Q: The target is the ClpS adapter protein from an unclassified Pseudanabaena: MSTETIERTSTVRKIAPRYRVLLHNDEYNSMEHVVETLMQVVNGLTQPQAVDIMMEAHTNGCALVITCVMEHAEFYCEGLQSKGLTSTIEPES

The starting binder is a nanobody: QVQLQESGGGLVQAGGSLRLSCAASGRTFSLLGMGWFRQAPGKEREFVAAVAVISGTTYYADSVKGRFTISRDNAKNTVFLQMNSLKPEDTAVYYCAGFTVSSTKSFSNPFDYWGKGTQVTVSS

Here is the predicted structure of the unmutated complex.
């Protein structure tokens, strides 16, 4: 049996679909809470990066937090939501 | 303990330019953002522009994009608003504002520190 004729995974060995994790502006959470939560949930974000994300959401209604594969995007989105923030995910397109 | 002082307001004809300055003093090392708001008579105060102090990223309200430029002099803790192609609709009191990491204000409105404001009047 040839791997070329059977392996659905080998013929679809493309980069896994990526998703954008978004943070939406709100009137309830403090700036301090938003910045701290971003840094806690998204490992590796620095304070200046978290401030930029917060300012983008403040200015434009929403901001990109990170782009990653589906499982990680769901993890981050759920983490942000568990701390009271408004977060969604969408395909990178 | 941040104090903000605006300067540079005045009367200008439509199509003209004006440059506002905001000097920060006190515990300025704690500032994470500085910016400008404005309030016309009978209207709510509205966001104009801001700069994230550490990254230098700038943000603008749609109504001023392409006409206003915010900039910062790091050495002097001073923020400028260059206002070009001014319109009568830009007439307002302009307020300098700032926030620190310890802001407890809503993130939709994070600015804790405010100047006294400077009047800008654009005549036709």
């Amino acid at each position: 049996m040839s791997t070329e004729t059977i392996e659905r995974t080998s013929t679809v060995r493309k980069i896994a679909p990526r998703y954008r994790v978004l943070l939406h502006n709100d009137e309830y959470n403090s700036m301090e809470h938003v910045v701290e939560t971003l840094m806690q949930v998204v490992n590796g974000l620095t304070q200046p990066q978290a401030v930029d994300i917060m300012m983008e959401a403040h200015t434009n209604g929403c901001a990109l937090v990170i782009t990653c594969v589906m499982e990680h995007a769901e993890f981050y989105c759920e983490g942000l939501q568990s701390k009271g923030l408004t977060s969604t995910i969408e395909p990178e397109s | 303990q941040v104090q903000l002082q605006e300067s540079g307001g005045g009367l200008v004809q439509a199509g003209g330019s004006l440059r506002l300055s905001c000097a920060a003093s006190g515990r300025t090392f704690s500032l994470l953002g500085m910016g400008w708001f404005r309030q016309a008579p009978g209207k709510e105060r509205e966001f104009v522009a801001a700069v994230a102090v550490i990254s230098g990223t700038t943000y603008y309200a749609d109504s001023v994009k392409g006409r206003f430029t915010i900039s910062r002099d790091n050495a002097k803790n001073t923020v400028f608003l260059q206002m070009n192609s001014l319109k009568p609709e830009d007439t307002a009191v302009y307020y300098c504002a700032g926030f620190t990491v310890s802001s407890t204000k809503s993130f939709s409105n994070p600015f804790d520190y405010w100047g006294k404001g400077t009047q800008v009047t654009v005549s036709s």

Where do they meet?

A: The binder's CDR3 lies against target loop N25–S30 and neighbouring helical residues, including M31, V34, M54 and H58. CDR2 meets the target helix bearing P48, D52, M55 and T59. Numbering is sequential along each chain, without an antibody scheme. All structures here are computed, so every binding effect is a prediction rather than a measurement.

Q: In CDR3, S103 touches target M31, and P110 rests against target M31, M54 and H58. In which direction do S103P and P110Q together push binding?

A: Sharply downward, by prediction. The mutant cannot be placed reliably on the target. Moving a proline may reshape the loop, but neither edit can be singled out.

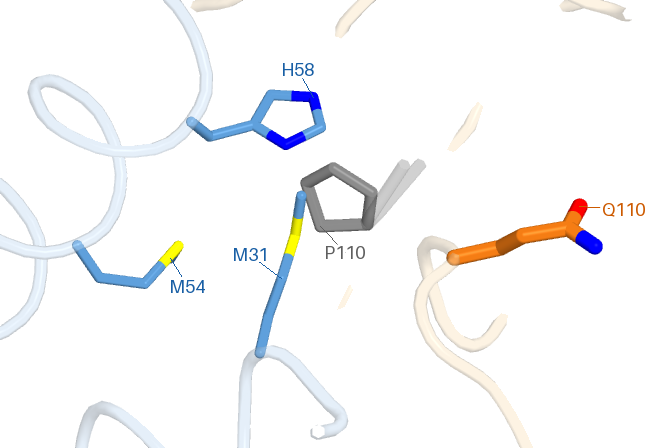
P110Q beside target M31, M54 and H58, with the old side chain gray, the new one orange and target residues blue. The close-ups each come from a single predicted structure, whose polar contacts are dashed; only those that persist from model to model count as bonds in the text.

Q: CDR2's Y59 hydrogen-bonds to the target's D52 backbone and lies across its M55, E56 and T59. How would you describe the impact of Y59I?

A: Negative, the prediction says. Isoleucine keeps target M55 and T59 but loses E56 and the hydrogen bond. This helix face probably suits a broad ring with a polar group.

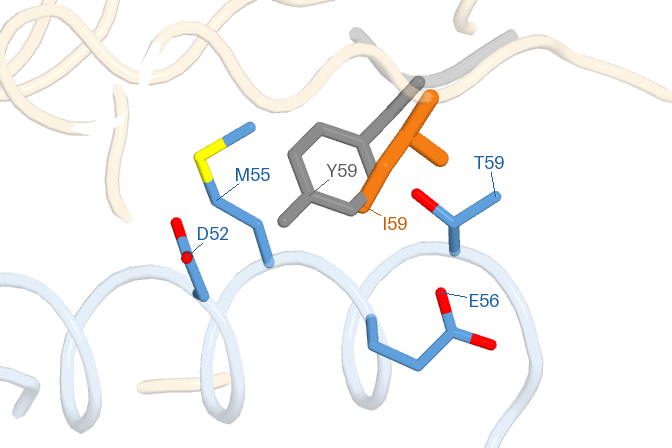
Y59I with target D52, M55, E56 and T59.

Q: CDR2's A52 grazes target D52. CDR3's F107 nestles among target N25, D26, M31, V34, M54 and A57, bonding backbone to backbone with N29. Does A52S with F107M strengthen, weaken or preserve binding?

A: Weakens it, by this estimate. No dependable pose emerges, so contacts cannot show which edit is responsible.

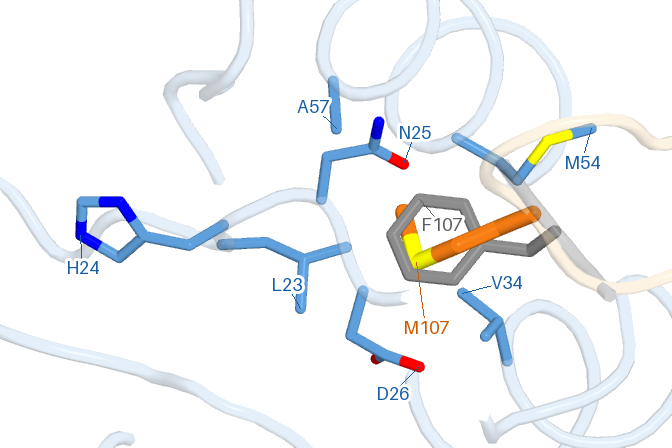
F107M near target L23, N25, V34 and M54.

Q: In CDR3, T100 brushes target M31, while S106 touches target E27 and hydrogen-bonds to the D26 and E27 backbone. Could T100A with S106N cost some grip?

A: Yes, the predicted grip loosens. N106 still touches target E27 but loses those bonds, and binder S108 loses one to target D26. Asparagine may fit this loop poorly, though T100A could contribute.

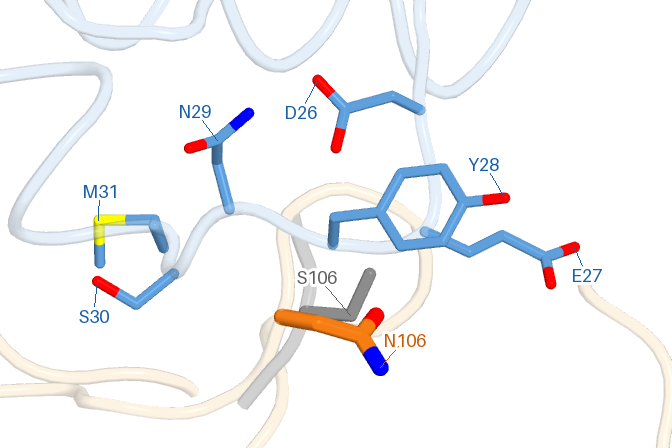
S106N along target loop D26–M31.

Q: CDR3's S102 skims target E32, and F107 fills the pocket by target V34 and M54. Which way does S102N with F107L move binding?

A: Downward, as modelled. N102 still skims target E32. L107 makes backbone bonds to target N29 and H58, but packs against only N25 and M54. Branched leucine may reach too little of the pocket, although the edits aren't separated.

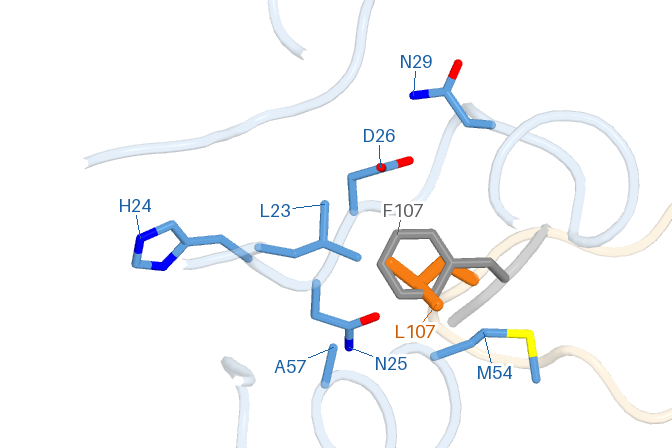
F107L near target N25, N29 and M54.

Q: CDR1's L32 lightly touches target M31, Q47 and V51. What impact does L32P have?

A: Negligible, by prediction. Proline settles against target V51 and binder V101 reaches target Q47, while binder S108 loses its bond to target H58. These may cancel, and the starting design remains the running best.

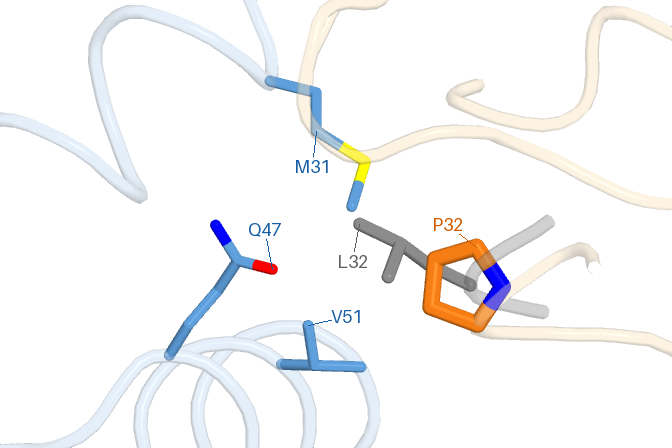
L32P with target M31, Q47 and V51.

Q: Y59 spans the target helix from D52 to T59, and S106 bonds to the target's D26 and E27 backbone. What is your estimate for Y59I with S106K?

A: Predicted binding weakens. Both positions lose their hydrogen bonds, and lysine touches target E27 without forming a salt bridge. Y59I alone already scores a loss, so lysine's share is unclear.

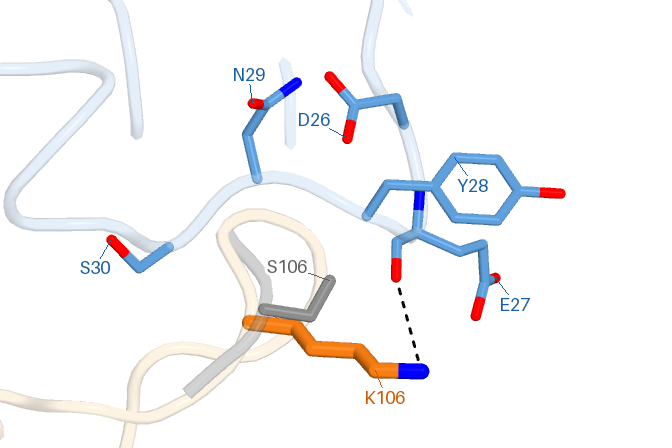
S106K along target loop D26–S30.

Q: CDR2's S55 hydrogen-bonds to target D52, and S103 touches target M31. Could S55F with S103I loosen the hold?

A: Yes, the computed hold loosens greatly, leaving no trustworthy pose. Phenylalanine cannot replace serine's hydrogen bond, and either bulkier side chain might crowd the interface.

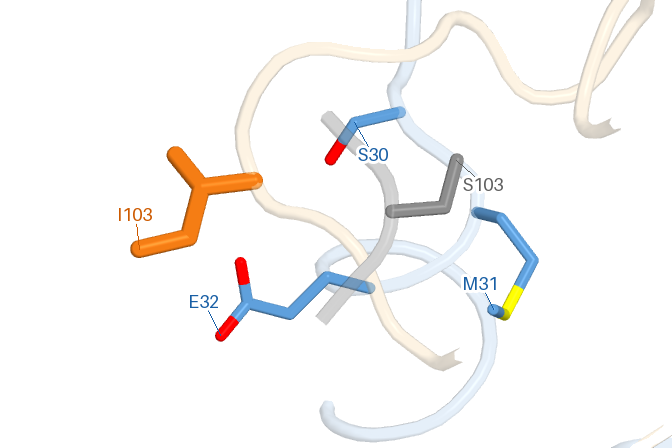
S103I, laid onto the earlier design's pose, beside target S30, M31 and E32.

Q: CDR3's V101 grazes target M31, E32 and Q47, and F107 sits against target V34 and M54. Where do V101A and F107M push binding?

A: Nowhere; the prediction stays put. A101 remains peripheral, while M107 reaches target L23, N25, D26, V34 and M54. Flexible methionine seems able to replace the ring, which casts suspicion on A52S in the earlier pairing.

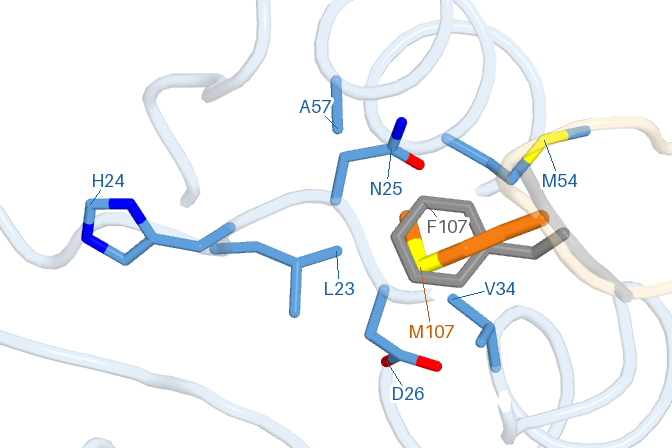
F107M with target L23, N25, D26, V34 and M54.

Q: CDR1's G33 has no lasting contact with the target. How would you describe the impact of G33A?

A: Positive, by prediction, making this mutant the running best. Alanine has no steady contact either, though binder F107 gains target L23 and leaves D26 and M31. Contacts don't explain the gain; replacing glycine may steady the backbone.

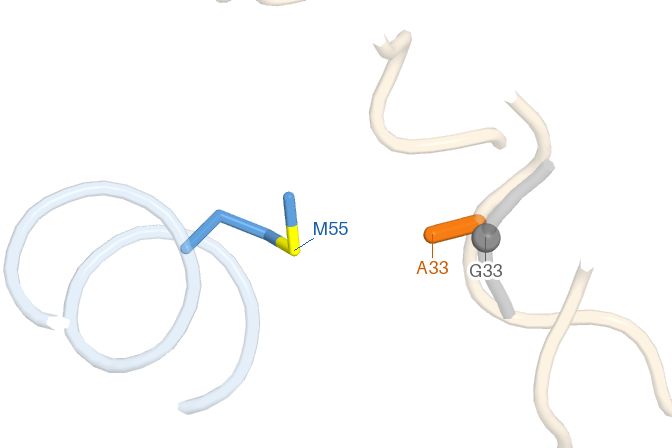
G33A near target M55.

Q: With A33 in place, F107 touches target L23, H24, N25, V34, M54 and A57. Does F107M alone strengthen, weaken or preserve binding?

A: Preserves it, by this estimate, so the edit is not adopted. Methionine trades target H24 and A57 for D26 and keeps the N29 backbone bond. The pocket apparently doesn't require an aromatic ring.

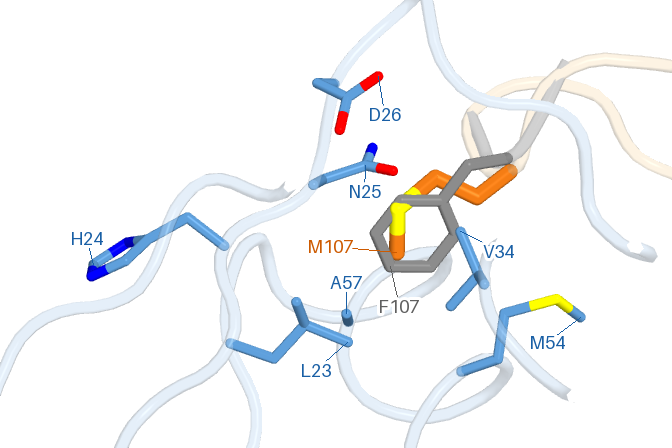
F107M among target L23–D26, V34, M54 and A57.

Q: S55 hydrogen-bonds to target D52. Could S55N cost the binder some grip?

A: Yes, the modelled grip loosens. Yet asparagine keeps the bond and packs against target D52, so contacts don't account for the loss. The spot may simply suit a smaller residue.

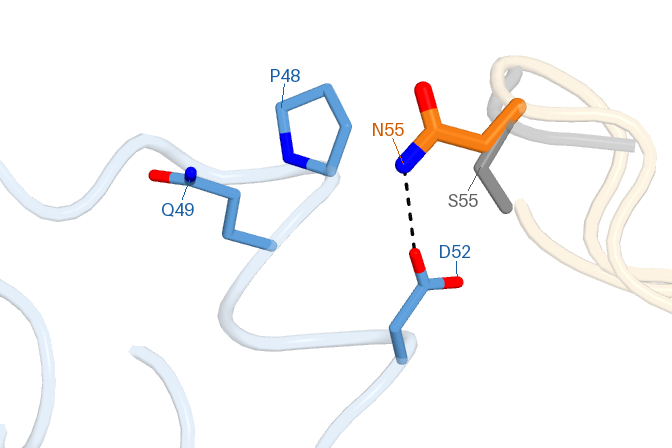
S55N with target P48, Q49 and D52.

Q: Y59 covers target M55, E56 and T59 and bonds to D52, while S102 skims target E32. In which direction does Y59I with S102T take binding?

A: Steeply downward, in the prediction. Isoleucine again loses target D52 and E56, T102 makes no steady contact, and binder S103 loses a backbone bond to target E32. A disturbed CDR3 may compound the missing ring.

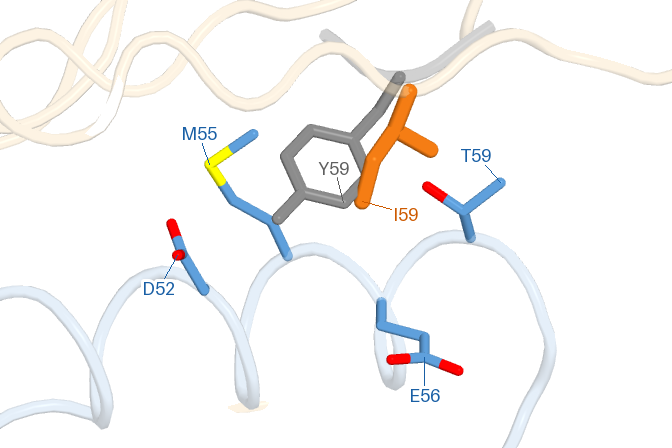
Y59I against target D52, M55, E56 and T59.

Q: Y59 lies on the target helix around M55, and F107 occupies the pocket by target L23 and M54. What is the impact of Y59W with F107Y?

A: Negligible, as computed, and neither is kept. W59 covers target D52, M55 and T59 and hydrogen-bonds to E56, while Y107 adds bonds to target H24 and D26. The cost of burying a hydroxyl may offset these new bonds.

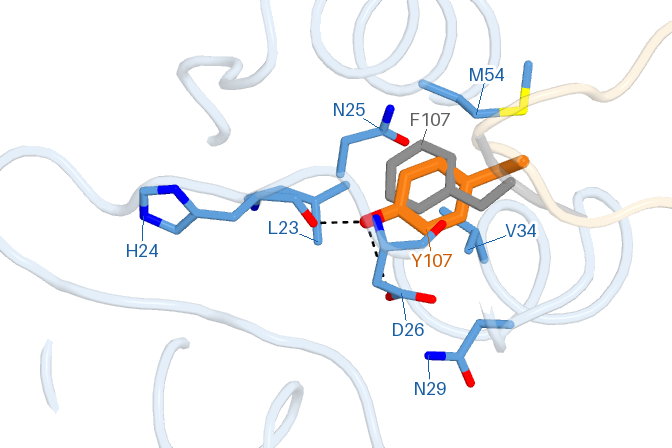
F107Y with target H24, D26, N29, V34 and M54.

Q: From those same helix and pocket contacts, what is your estimate for Y59W with F107M?

A: Predicted binding strengthens, giving a new running best. W59 packs against target D52, M55, E56 and T59 and bonds to E56. Binder T57 gains a bond to target D52, and M107 fills the pocket. Since F107M alone is neutral, the larger ring probably helps, though the gain appears with M107 and not Y107.

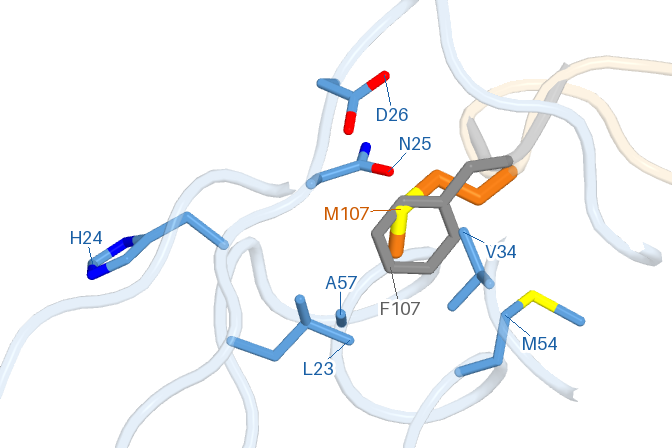
F107M beside target L23, D26, V34 and M54.

Q: In this design S106 simply rests against target E27, and CDR3's F111 touches target M55. Could S106P with F111Y cost some grip?

A: No, the predicted grip tightens, and both edits join the running best. P106 stays on target E27, and Y111 only brushes target M55 and H58. Binder A33 now meets target M55, and binder S103 meets target M31. Proline may stiffen the loop favorably, but the credit cannot be divided.

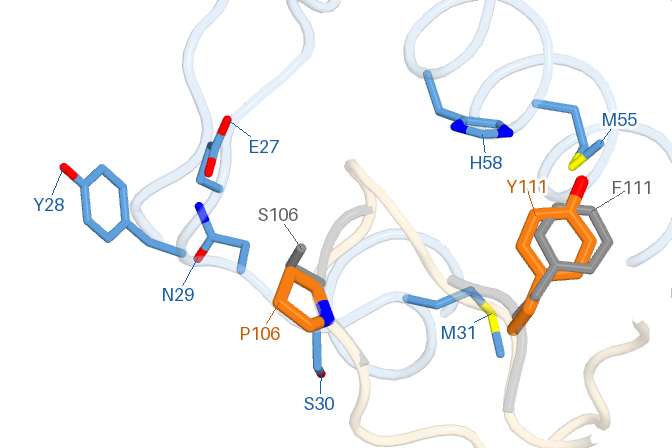
S106P and F111Y with target E27–M31, M55 and H58.

Q: CDR2's T58 has no steady target contact, and S102 skims target E32. Which way does T58A with S102D push binding?

A: Nowhere, by prediction, so the running best stands. A58 stays clear and D102 only skims target E32, probably too lightly for the like charges to matter.

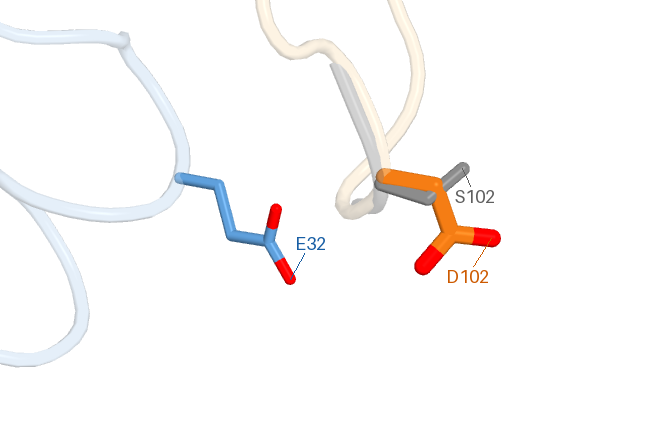
S102D beside target E32.

Q: Which design is best overall?

A: The one carrying G33A, Y59W, S106P, F107M and F111Y. It has a confidently modelled interface and far better predicted binding than the start.

Its sequence is: QVQLQESGGGLVQAGGSLRLSCAASGRTFSLLAMGWFRQAPGKEREFVAAVAVISGTTWYADSVKGRFTISRDNAKNTVFLQMNSLKPEDTAVYYCAGFTVSSTKPMSNPYDYWGKGTQVTVSS

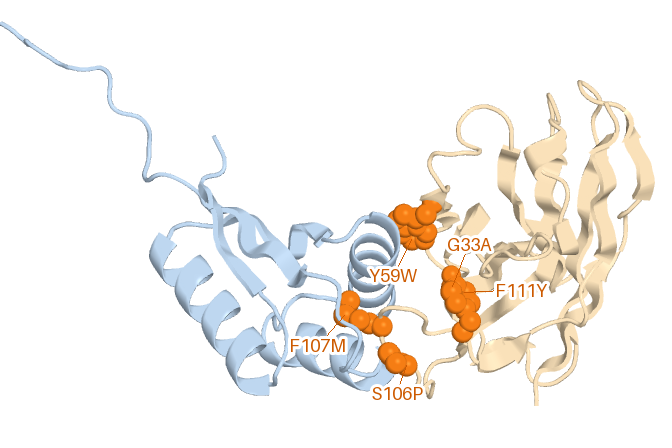
The final complex, target pale blue and binder pale orange, with side chains that differ from the start as orange spheres.

Q: What does this target want from a binder?

A: The predictions favor an unbranched or aromatic hydrophobic residue at binder 107, methionine or phenylalanine, reaching target V34 and M54. Around it, binder F99 and P110 cover target M31 and M54, while the backbones of binder 103, 105, 107 and 108 bond to target E32, M31, N29 and D26.

On the target's D52–T59 helix face, they favor a large ring that can hydrogen-bond at binder 59, best as tryptophan alongside M107, and a small serine at binder 55 for target D52. Alanine at binder 33 helps, as does P106 paired with Y111.

They disfavor binder I59 and N55. Less certainly, because these come only in paired edits, they disfavor S52, F55, L107, Q110 and replacing S103, as well as asparagine or lysine at binder 106. Extra hydrogen bonds alone do not ensure better predicted binding.